The starting design was a 119-residue nanobody set against a mostly helical surface of the Fusobacterium conjugal transfer protein TraD, whose sequence here may be just one domain. Every structure and binding change described below is a computational prediction rather than an experimental observation.

Target sequence: MNFLTKKRTAHLIQKGALLEIAGIDNIDTEILLGYLLWFKDVPEEKLEKLKVRGREEFKRRNRNFIK

Starting nanobody: QVKLEESGGGLVQAGRSLRLSCAASEHTDSFAQMGWFRQAPGKERESVAVINVLGDIISYADSVKGRFTISRDNAKKTLYLQMNSLKPEDTAVYYCAAESLPRLGSVSWGQGTQVTVSS

Predicted structure:
Amino acid sequence: MNFLTKKRTAHLIQKGALLEIAGIDNIDTEILLGYLLWFKDVPEEKLEKLKVRGREEFKRRNRNFIK
Amino acid sequence: QVKLEESGGGLVQAGRSLRLSCAASEHTDSFAQMGWFRQAPGKERESVAVINVLGDIISYADSVKGRFTISRDNAKKTLYLQMNSLKPEDTAVYYCAAESLPRLGSVSWGQGTQVTVSS
Repeated sequence: MNFLTKKRTAHLIQKGALLEIAGIDNIDTEILLGYLLWFKDVPEEKLEKLKVRGREEFKRRNRNFIK
Repeated sequence: QVKLEESGGGLVQAGRSLRLSCAASEHTDSFAQMGWFRQAPGKERESVAVINVLGDIISYADSVKGRFTISRDNAKKTLYLQMNSLKPEDTAVYYCAAESLPRLGSVSWGQGTQVTVSS
């Protein structure tokens, strides 16, 4: 496995970890894909709100790490 | 059983730098958040720095902000701590900790590495 393949694999695993963090890694695969495809319809003005929500959850998890 | 191993500790003069590494054993799953903790003699263990799964959200203890930098390399499953402008007050055993992704809430610890900063 070359360096470029290892980087791509690590990136995909990092993105996949978001499913576990959000608690939706075990939902039906067709439902998950369908949900993700709705992202194409999210207006630009809503993207900042999504980013804020995600950032705040990461901060919360950091604060609570080993408490 | 996930095993973490710290390295890079040692004796160093105040004002100098050290870089700590923490490597996971081969064939481990990925980690969610990872962090560095330290324990000085006679003191409670304290959080030094915590980094999220993607490496883009970082939290530092106030005492190390601006001097220490945490980073991670997920392809190598390795965590780093760059410690600049070291002070005698940074003397402690430094531990890495990581949360396993397949079992969120399951935390593994390293054995610790001694950092001693002389005046």

Residues are numbered sequentially along each chain, not by an antibody scheme. The nanobody's CDR2 lay along the target's Arg55, Phe58, Lys59 and Asn62 and also reached target Gln14. From CDR1, Gln33 rested against target Arg61 and Phe65. In CDR3, Glu99 formed a salt bridge with target Arg61, while Leu101 and Leu104 covered target Ala17, Glu20 and Ile21. Framework residues Phe37 and Trp109, with CDR3's Val107, met the target loop carrying Phe65 and Ile66.

Each step introduced nanobody mutations into the baseline, the best design up to that point, and was compared with it.

## Step 1: positions 50 and 53

Together, p.Val50Leu and p.Val53Ala in CDR2 were predicted to weaken binding. Val50 had sat against target Asn62 and Phe65, while Val53 touched target Phe58 and hydrogen-bonded through its backbone to target Gln14. The variant had no reliable pose, so crowding by leucine and lost packing from alanine were only possibilities. The starting design remained the baseline.

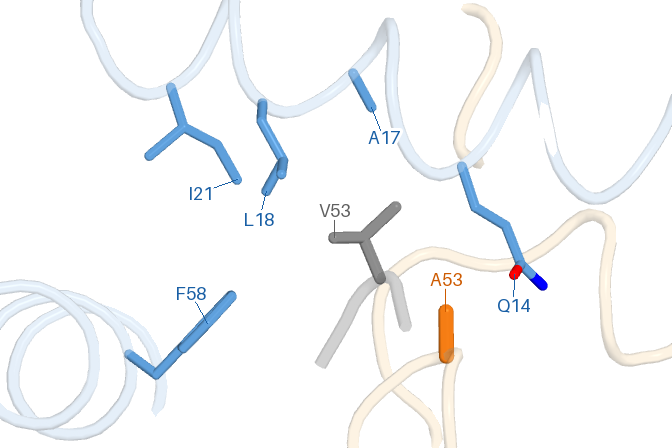
Close-up of p.Val53Ala near target Gln14 and Phe58, with the old side chain gray, the new one orange and target residues blue. Throughout, dashed lines are the polar contacts of just the one model drawn; the discussion ignores those that don't recur across predictions.

## Step 2: positions 30, 51 and 99

Weaker binding was predicted for p.Ser30Asn, p.Ile51Arg and p.Glu99Gln. Ser30 and Ile51 had only grazed the target, but Glu99 had paired with target Arg61. Glutamine lacks the charge for that salt bridge, a plausible cost, though no dependable pose emerged to check it. The mutations were dropped.

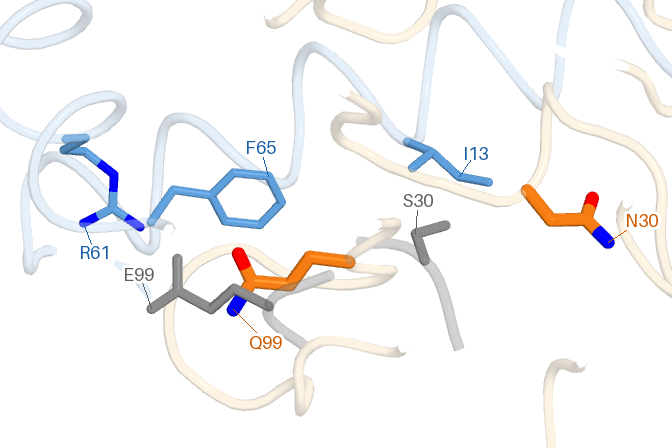
The p.Glu99Gln and p.Ser30Asn sites with target Ile13, Arg61 and Phe65.

## Step 3: positions 33, 52 and 59

The combination of p.Gln33Lys, p.Asn52Val and p.Ser59Asp was predicted to weaken binding. Gln33 had leaned on target Arg61 and Phe65, Asn52 on target Phe58, and Ser59 had hydrogen-bonded to target Asn62. The variant could not be placed with confidence, leaving the cause unresolved, and it was set aside.

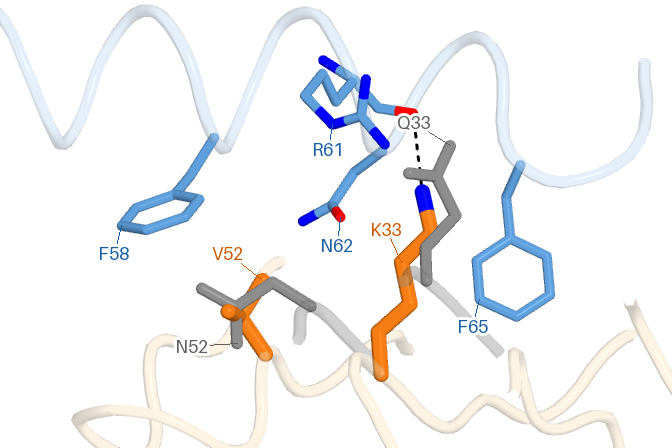
The p.Gln33Lys and p.Asn52Val sites with target Phe58, Arg61, Asn62 and Phe65.

## Step 4: positions 33 and 99

With p.Gln33Tyr and p.Glu99Trp, predicted binding weakened. Both original residues had contacted target Arg61. Two large rings may have crowded that spot while removing the charge pair, but the pose was too uncertain to tell. Neither was kept.

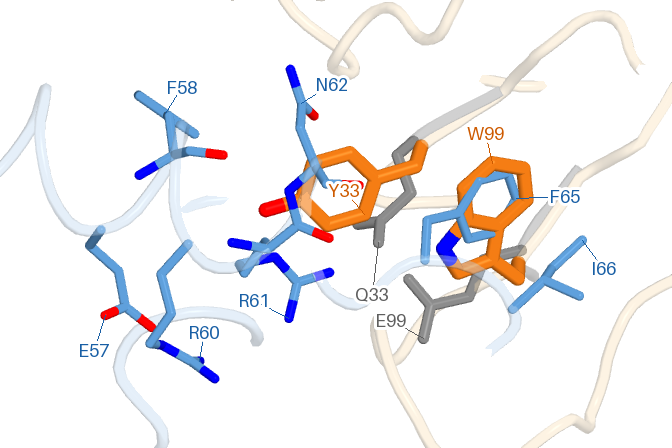
The variant with p.Gln33Tyr and p.Glu99Trp laid onto the earlier pose, near target Phe58, Arg61, Asn62 and Phe65.

## Step 5: positions 30 and 55

The pair p.Ser30Phe and p.Gly55Ser was predicted to strengthen binding greatly. Where Ser30 had only brushed target Ile13, the CDR1 phenylalanine lay across target Lys6, Thr9, Ala10 and Ile13, whose methyl and methylene groups suit a nonpolar ring. In CDR2, Ser55 reached target Phe58, whereas glycine had made no lasting contact.

The neighbours shifted too. Nanobody Glu26 gained a salt bridge to target Lys6, Asp29 a backbone hydrogen bond to target Gln14, and Leu54 a contact with target Phe58, while Val53 and Asn74 lost their hold. Better anchoring of CDR1 probably contributed, although the two mutations were not separated. This became the baseline.

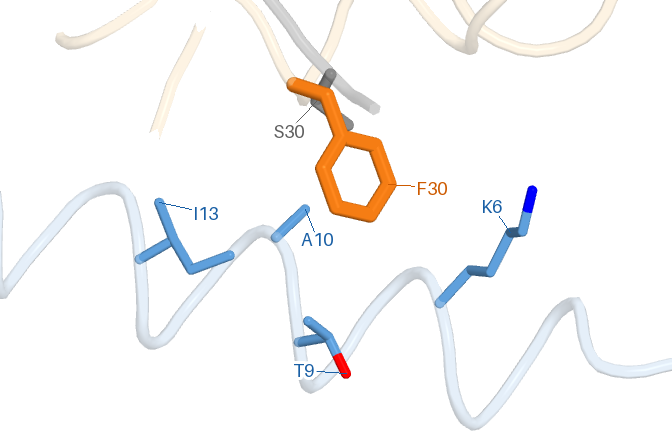
The p.Ser30Phe site with target Lys6, Thr9, Ala10 and Ile13, the old binder laid onto the new pose.

## Step 6: positions 29 and 104

A large weakening of binding was predicted for p.Asp29Ile with p.Leu104Asp. Ile29 kept the backbone bond to target Gln14 and added contact with target Ala10. Asp104, however, left the patch of target Ala17, Glu20 and Ile21 that leucine had covered; a carboxylate is a poor match for nonpolar groups beside another acid. Both salt bridges also disappeared, despite new hydrogen bonds from nanobody Gln33. The baseline stood.

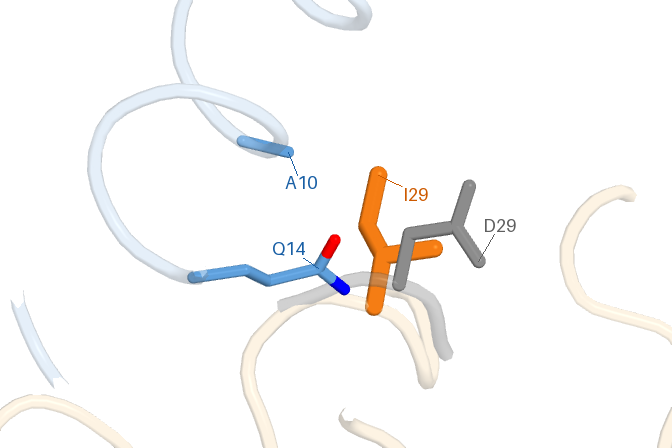
The p.Asp29Ile site with target Ala10 and Gln14.

## Step 7: positions 53 and 55

Introducing p.Val53Ala and p.Ser55Trp was predicted to weaken binding sharply. Position 53 stayed at the fringe of target Gln14. Trp55 kept target Phe58 and added target Leu18, and nanobody His27 gained target Lys6. These contacts did not explain the decline, and the variant was discarded.

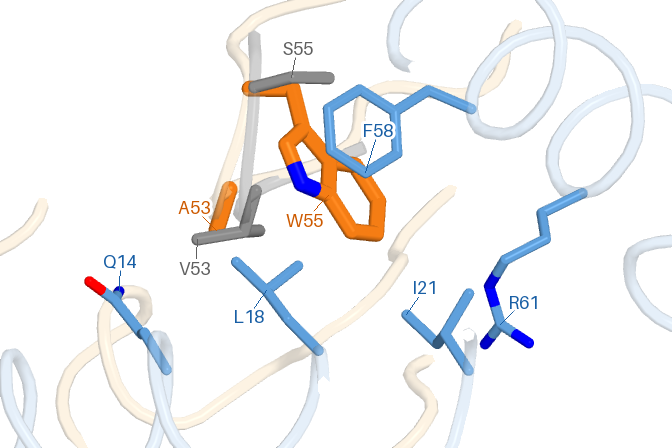
The p.Ser55Trp and p.Val53Ala sites with target Gln14, Leu18 and Phe58.

## Step 8: positions 26 and 52

Predicted binding was essentially unchanged by p.Glu26Tyr and p.Asn52Thr. Tyr26 gave up the salt bridge to target Lys6. Thr52 exchanged packing against target Phe58 for a hydrogen bond to target Asn62, and nanobody Gln33 and Val50 gained hydrogen bonds nearby. Gains and losses may have cancelled, suggesting that the Lys6 bridge was not indispensable. The baseline was retained.

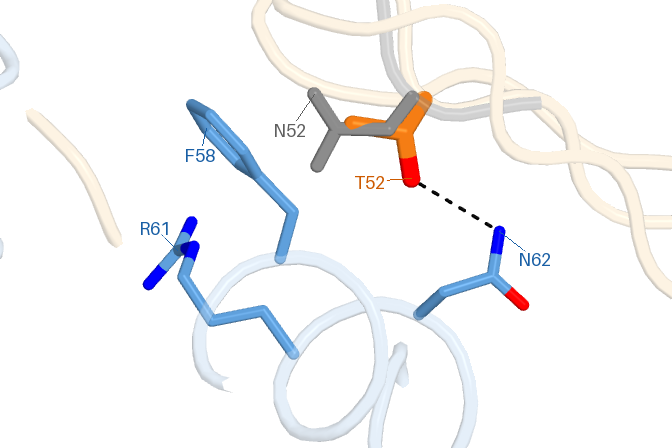
The p.Asn52Thr site with target Phe58, Arg61 and Asn62.

## Step 9: positions 101 and 104

In CDR3, p.Leu101Gly and p.Leu104Tyr were predicted to weaken binding. Glycine lost Leu101's contacts with target Ile13 and Gln14. Tyr104 kept target Glu20 and hydrogen-bonded to target Asn26, while nanobody Pro102 took over target Ala17 and Ile21. CDR1 also lost its Lys6 salt bridge and Gln14 hydrogen bond to the target. The rearranged loop apparently could not replace the two leucines and was not adopted.

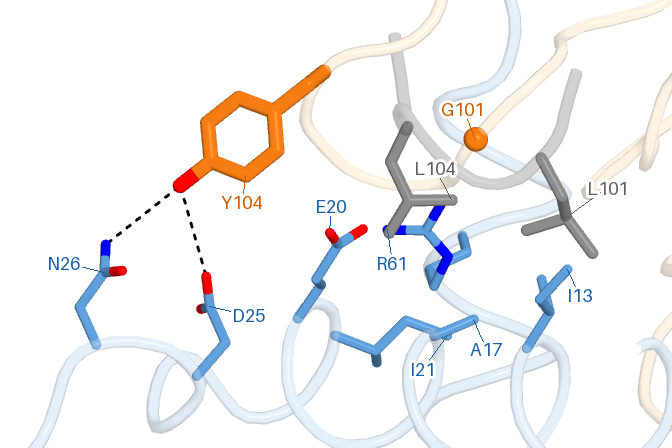
The p.Leu104Tyr and p.Leu101Gly sites with target Ile13, Ala17, Glu20, Ile21 and Asn26.

## Step 10: positions 30 and 33

Binding was predicted to weaken with p.Phe30Ser and p.Gln33Asn. Restoring serine removed the ring's contacts from target Lys6 to Ile13, and nanobody Glu26 lost its salt bridge. The shorter Asn33 kept target Phe65 and traded target Arg61 for a hydrogen bond to target Asn62. The result fitted an anchoring role for Phe30 without isolating it, and both mutations were dropped.

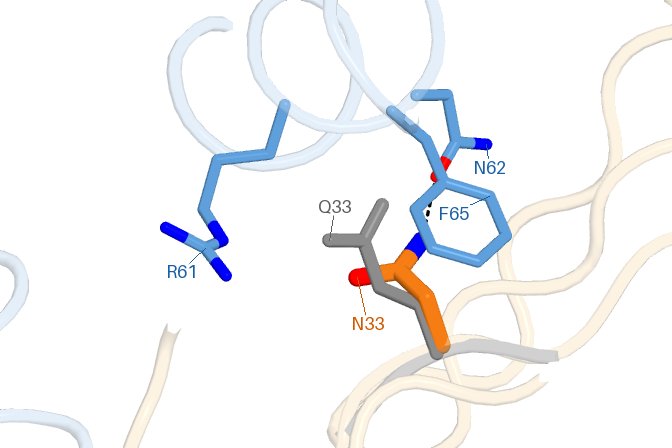
The p.Gln33Asn site with target Arg61, Asn62 and Phe65.

## Step 11: positions 26, 58 and 104

The trio p.Glu26Asp, p.Ile58Pro and p.Leu104Pro was predicted to weaken binding substantially. The shorter Asp26 no longer paired with target Lys6, and Pro104 only skimmed target Glu20, abandoning most of leucine's patch. Nanobody position 58 remained marginal, though proline there could have strained the backbone. The bridge from Glu99 to target Arg61 went as well. Nothing was carried forward.

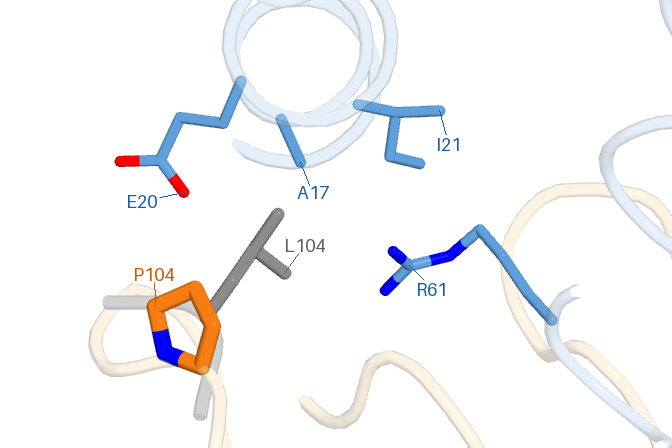
The p.Leu104Pro site with target Ala17, Glu20 and Ile21.

## Step 12: positions 33 and 102

The pair p.Gln33Arg and p.Pro102Tyr was predicted to strengthen binding. Arg33 preserved the packing against target Arg61 and Phe65 and added a hydrogen bond to the backbone of Arg61. That brought two positive charges close together, a cost the bond and packing may have offset. Tyr102 settled against target Ile13, which proline had hardly reached, and nanobody Ala97 gained target Phe65. Either mutation could have driven the gain, and both entered the baseline.

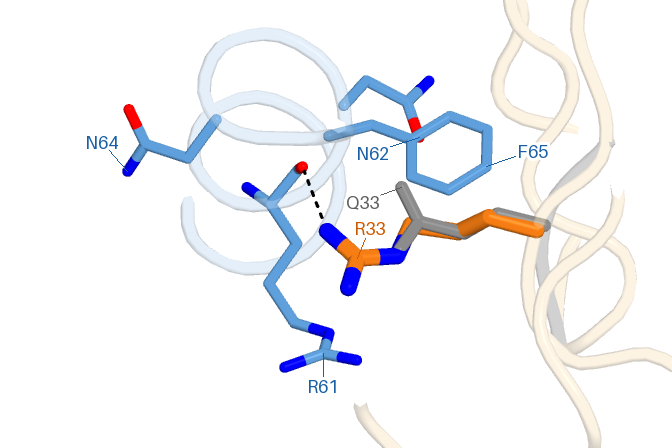
The p.Gln33Arg site with target Arg61, Asn62, Asn64 and Phe65.

## Step 13: positions 58, 99 and 101

Much weaker binding was predicted for p.Ile58Ala, p.Glu99Ser and p.Leu101Gly. Ile58 had been peripheral, but Glu99 had rested on target Phe65 and Leu101 on target Ile13 and Gln14. Shrinking all three may have removed too much support, although no trustworthy pose was available to show it. The baseline stayed.

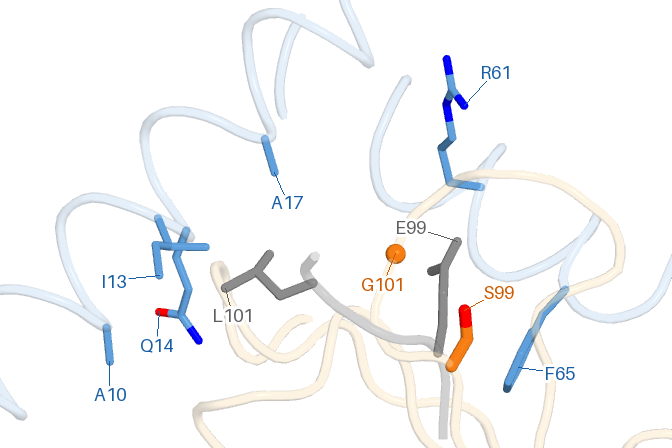
The p.Leu101Gly and p.Glu99Ser sites with target Ile13, Gln14, Arg61 and Phe65.

## Step 14: positions 51, 101 and 102

Combining p.Ile51Val, p.Leu101Gln and p.Tyr102Leu was predicted to weaken binding markedly. Val51 stayed peripheral, and Leu102 still touched target Ile13. Gln101 kept target Gln14 but lost Ile13, consistent with a polar amide suiting that surface less well than leucine. Nanobody Ala97 also left target Phe65. These modest changes only partly explained so large a drop, and the set was rejected.

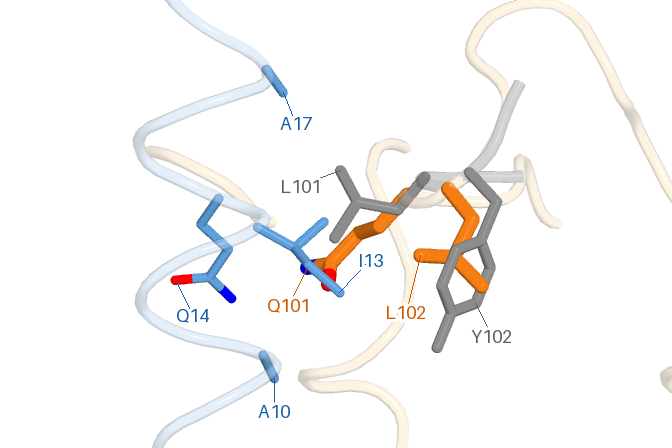
The p.Leu101Gln and p.Tyr102Leu sites with target Ile13 and Gln14.

## Step 15: positions 54 and 101

Little change in binding was predicted for p.Leu54Phe with p.Leu101Val. Phe54 retained target Gln14 and Phe58 and extended to target Ala17, Leu18 and Ile21. Val101 held target Ile13 and Gln14 as leucine had. The broader contact brought no evident net benefit, so the baseline was left alone.

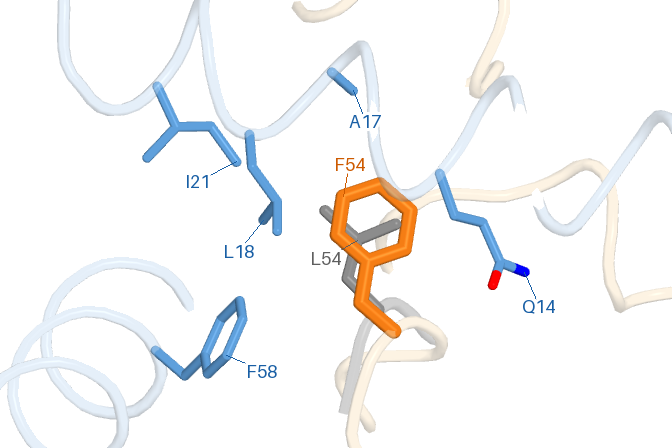
The p.Leu54Phe site with target Gln14, Ala17, Leu18, Ile21 and Phe58.

## Step 16: positions 57 and 97

Together, p.Ile57Gln and p.Ala97Leu were predicted to weaken binding considerably. Gln57 kept most of isoleucine's contacts but lost target Arg55. Leu97 added target Ile66 to Phe65, while nanobody Phe37 lost target Phe65 and Glu26 lost its salt bridge. Leucine may have displaced its framework neighbour, or glutamine may have been too polar beside target Phe58. Neither was retained.

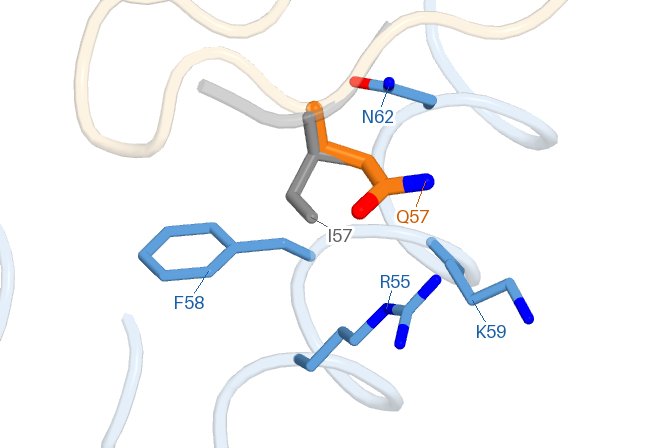
The p.Ile57Gln site with target Arg55, Phe58, Lys59 and Asn62.

## Step 17: positions 30, 33 and 103

Predicted binding weakened with p.Phe30Gly, p.Arg33Ile and p.Arg103Ser. Glycine vacated target Lys6, Thr9 and Ala10, and the neighbouring Glu26 and Asp29 lost their bonds to the target. Ile33 still lay against target Arg61 and Phe65, shedding the like-charge pairing but also the hydrogen bond. Position 103 made no steady contact either way. A loosened CDR1 was the likeliest explanation, and the baseline held.

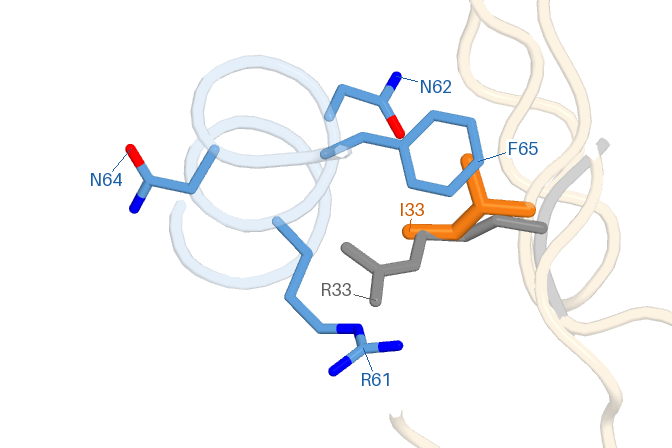
The p.Arg33Ile site with target Arg61, Asn62, Asn64 and Phe65.

## Step 18: positions 26 and 29

The conservative pair p.Glu26Asp and p.Asp29Asn was predicted to weaken binding. Asp26 lost the bridge to target Lys6, and Asn29 lost the backbone bond to target Gln14. Since isoleucine had kept that bond in step 6, its loss suggested a shifted loop rather than a need for an acid at position 29. Both mutations were dropped.

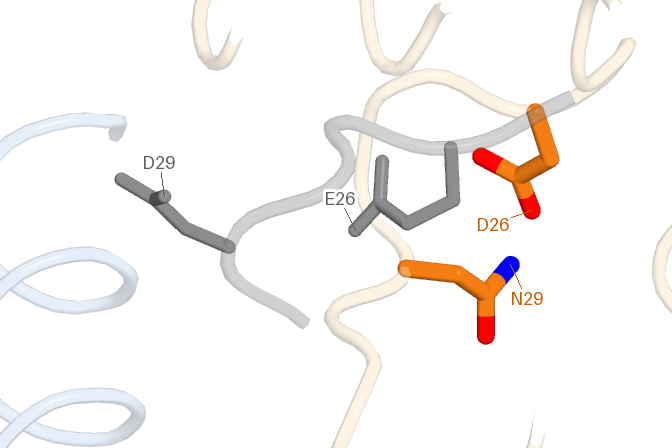
The p.Asp29Asn and p.Glu26Asp sites, with the old binder laid onto the new pose and no target residue close enough to draw.

## Step 19: positions 27, 100 and 101

Stronger binding was predicted for p.His27Trp, p.Ser100Leu and p.Leu101Val. His27 had touched target Phe3, and the larger indole spread onto target Lys6 and Lys7 as well; long lysine side chains can lie well against an aromatic face. Position 100 made no lasting target contact before or after, and Val101 preserved leucine's contacts with target Ile13 and Gln14. Trp27 was thus the most plausible contributor, though it was never tested alone. All three were kept.

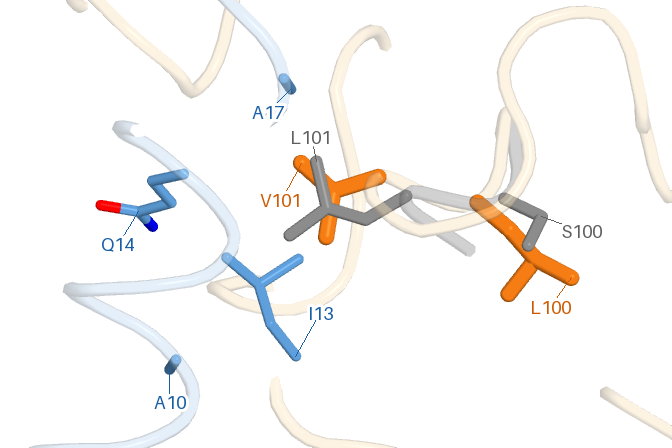
The p.Leu101Val and p.Ser100Leu sites with target Ala10, Ile13, Gln14 and Ala17.

## The resulting design

The step 19 design was the best overall, with a confidently modelled interface and far stronger predicted binding than the start. It carried p.His27Trp, p.Ser30Phe, p.Gln33Arg, p.Gly55Ser, p.Ser100Leu, p.Leu101Val and p.Pro102Tyr.

Final nanobody: QVKLEESGGGLVQAGRSLRLSCAASEWTDFFARMGWFRQAPGKERESVAVINVLSDIISYADSVKGRFTISRDNAKKTLYLQMNSLKPEDTAVYYCAAELVYRLGSVSWGQGTQVTVSS

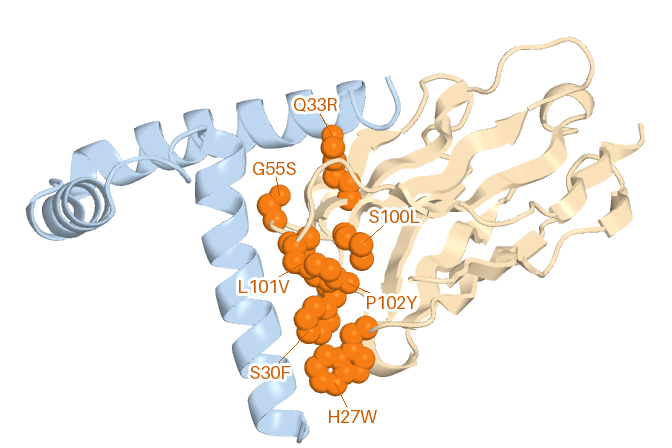
The whole final complex, with the target pale blue, the binder pale orange and side chains that differ from the start as orange spheres.

## What the predictions favored

Along the target's stretch from Phe3 to Ile13, the predictions favored aromatic side chains at nanobody positions 27 and 30. Nanobody Glu26 paired with target Lys6, although one variant did as well without it, and the backbone at position 29 engaged target Gln14. Farther along, they favored aliphatic CDR3 residues: leucine or valine at 101 against target Ile13 and Gln14, and leucine at 104 against target Glu20 and Ile21.

Around target Arg61 and Phe65, the preferred nanobody residues were Glu99, offering a complementary charge, and Arg33, combining long reach with a hydrogen bond to the target backbone. CDR2 held target Phe58 through Asn52, Leu54, Ser55 and Ile57, with Ser59 hydrogen-bonding to target Asn62. Nonpolar Phe37, Val50, Ala97, Val107 and Trp109 of the nanobody covered the target's Phe65 and Ile66 loop.

The predictions argued against small residues at nanobody position 30, aspartate at 26, glycine or glutamine at 101, and the replacements tried for Glu99 and Leu104. Extra bulk at 54, 55 or 97 added contacts without a better predicted outcome. Because mutations always came in groups, these preferences remained inferences, best supported where the same pattern recurred across steps.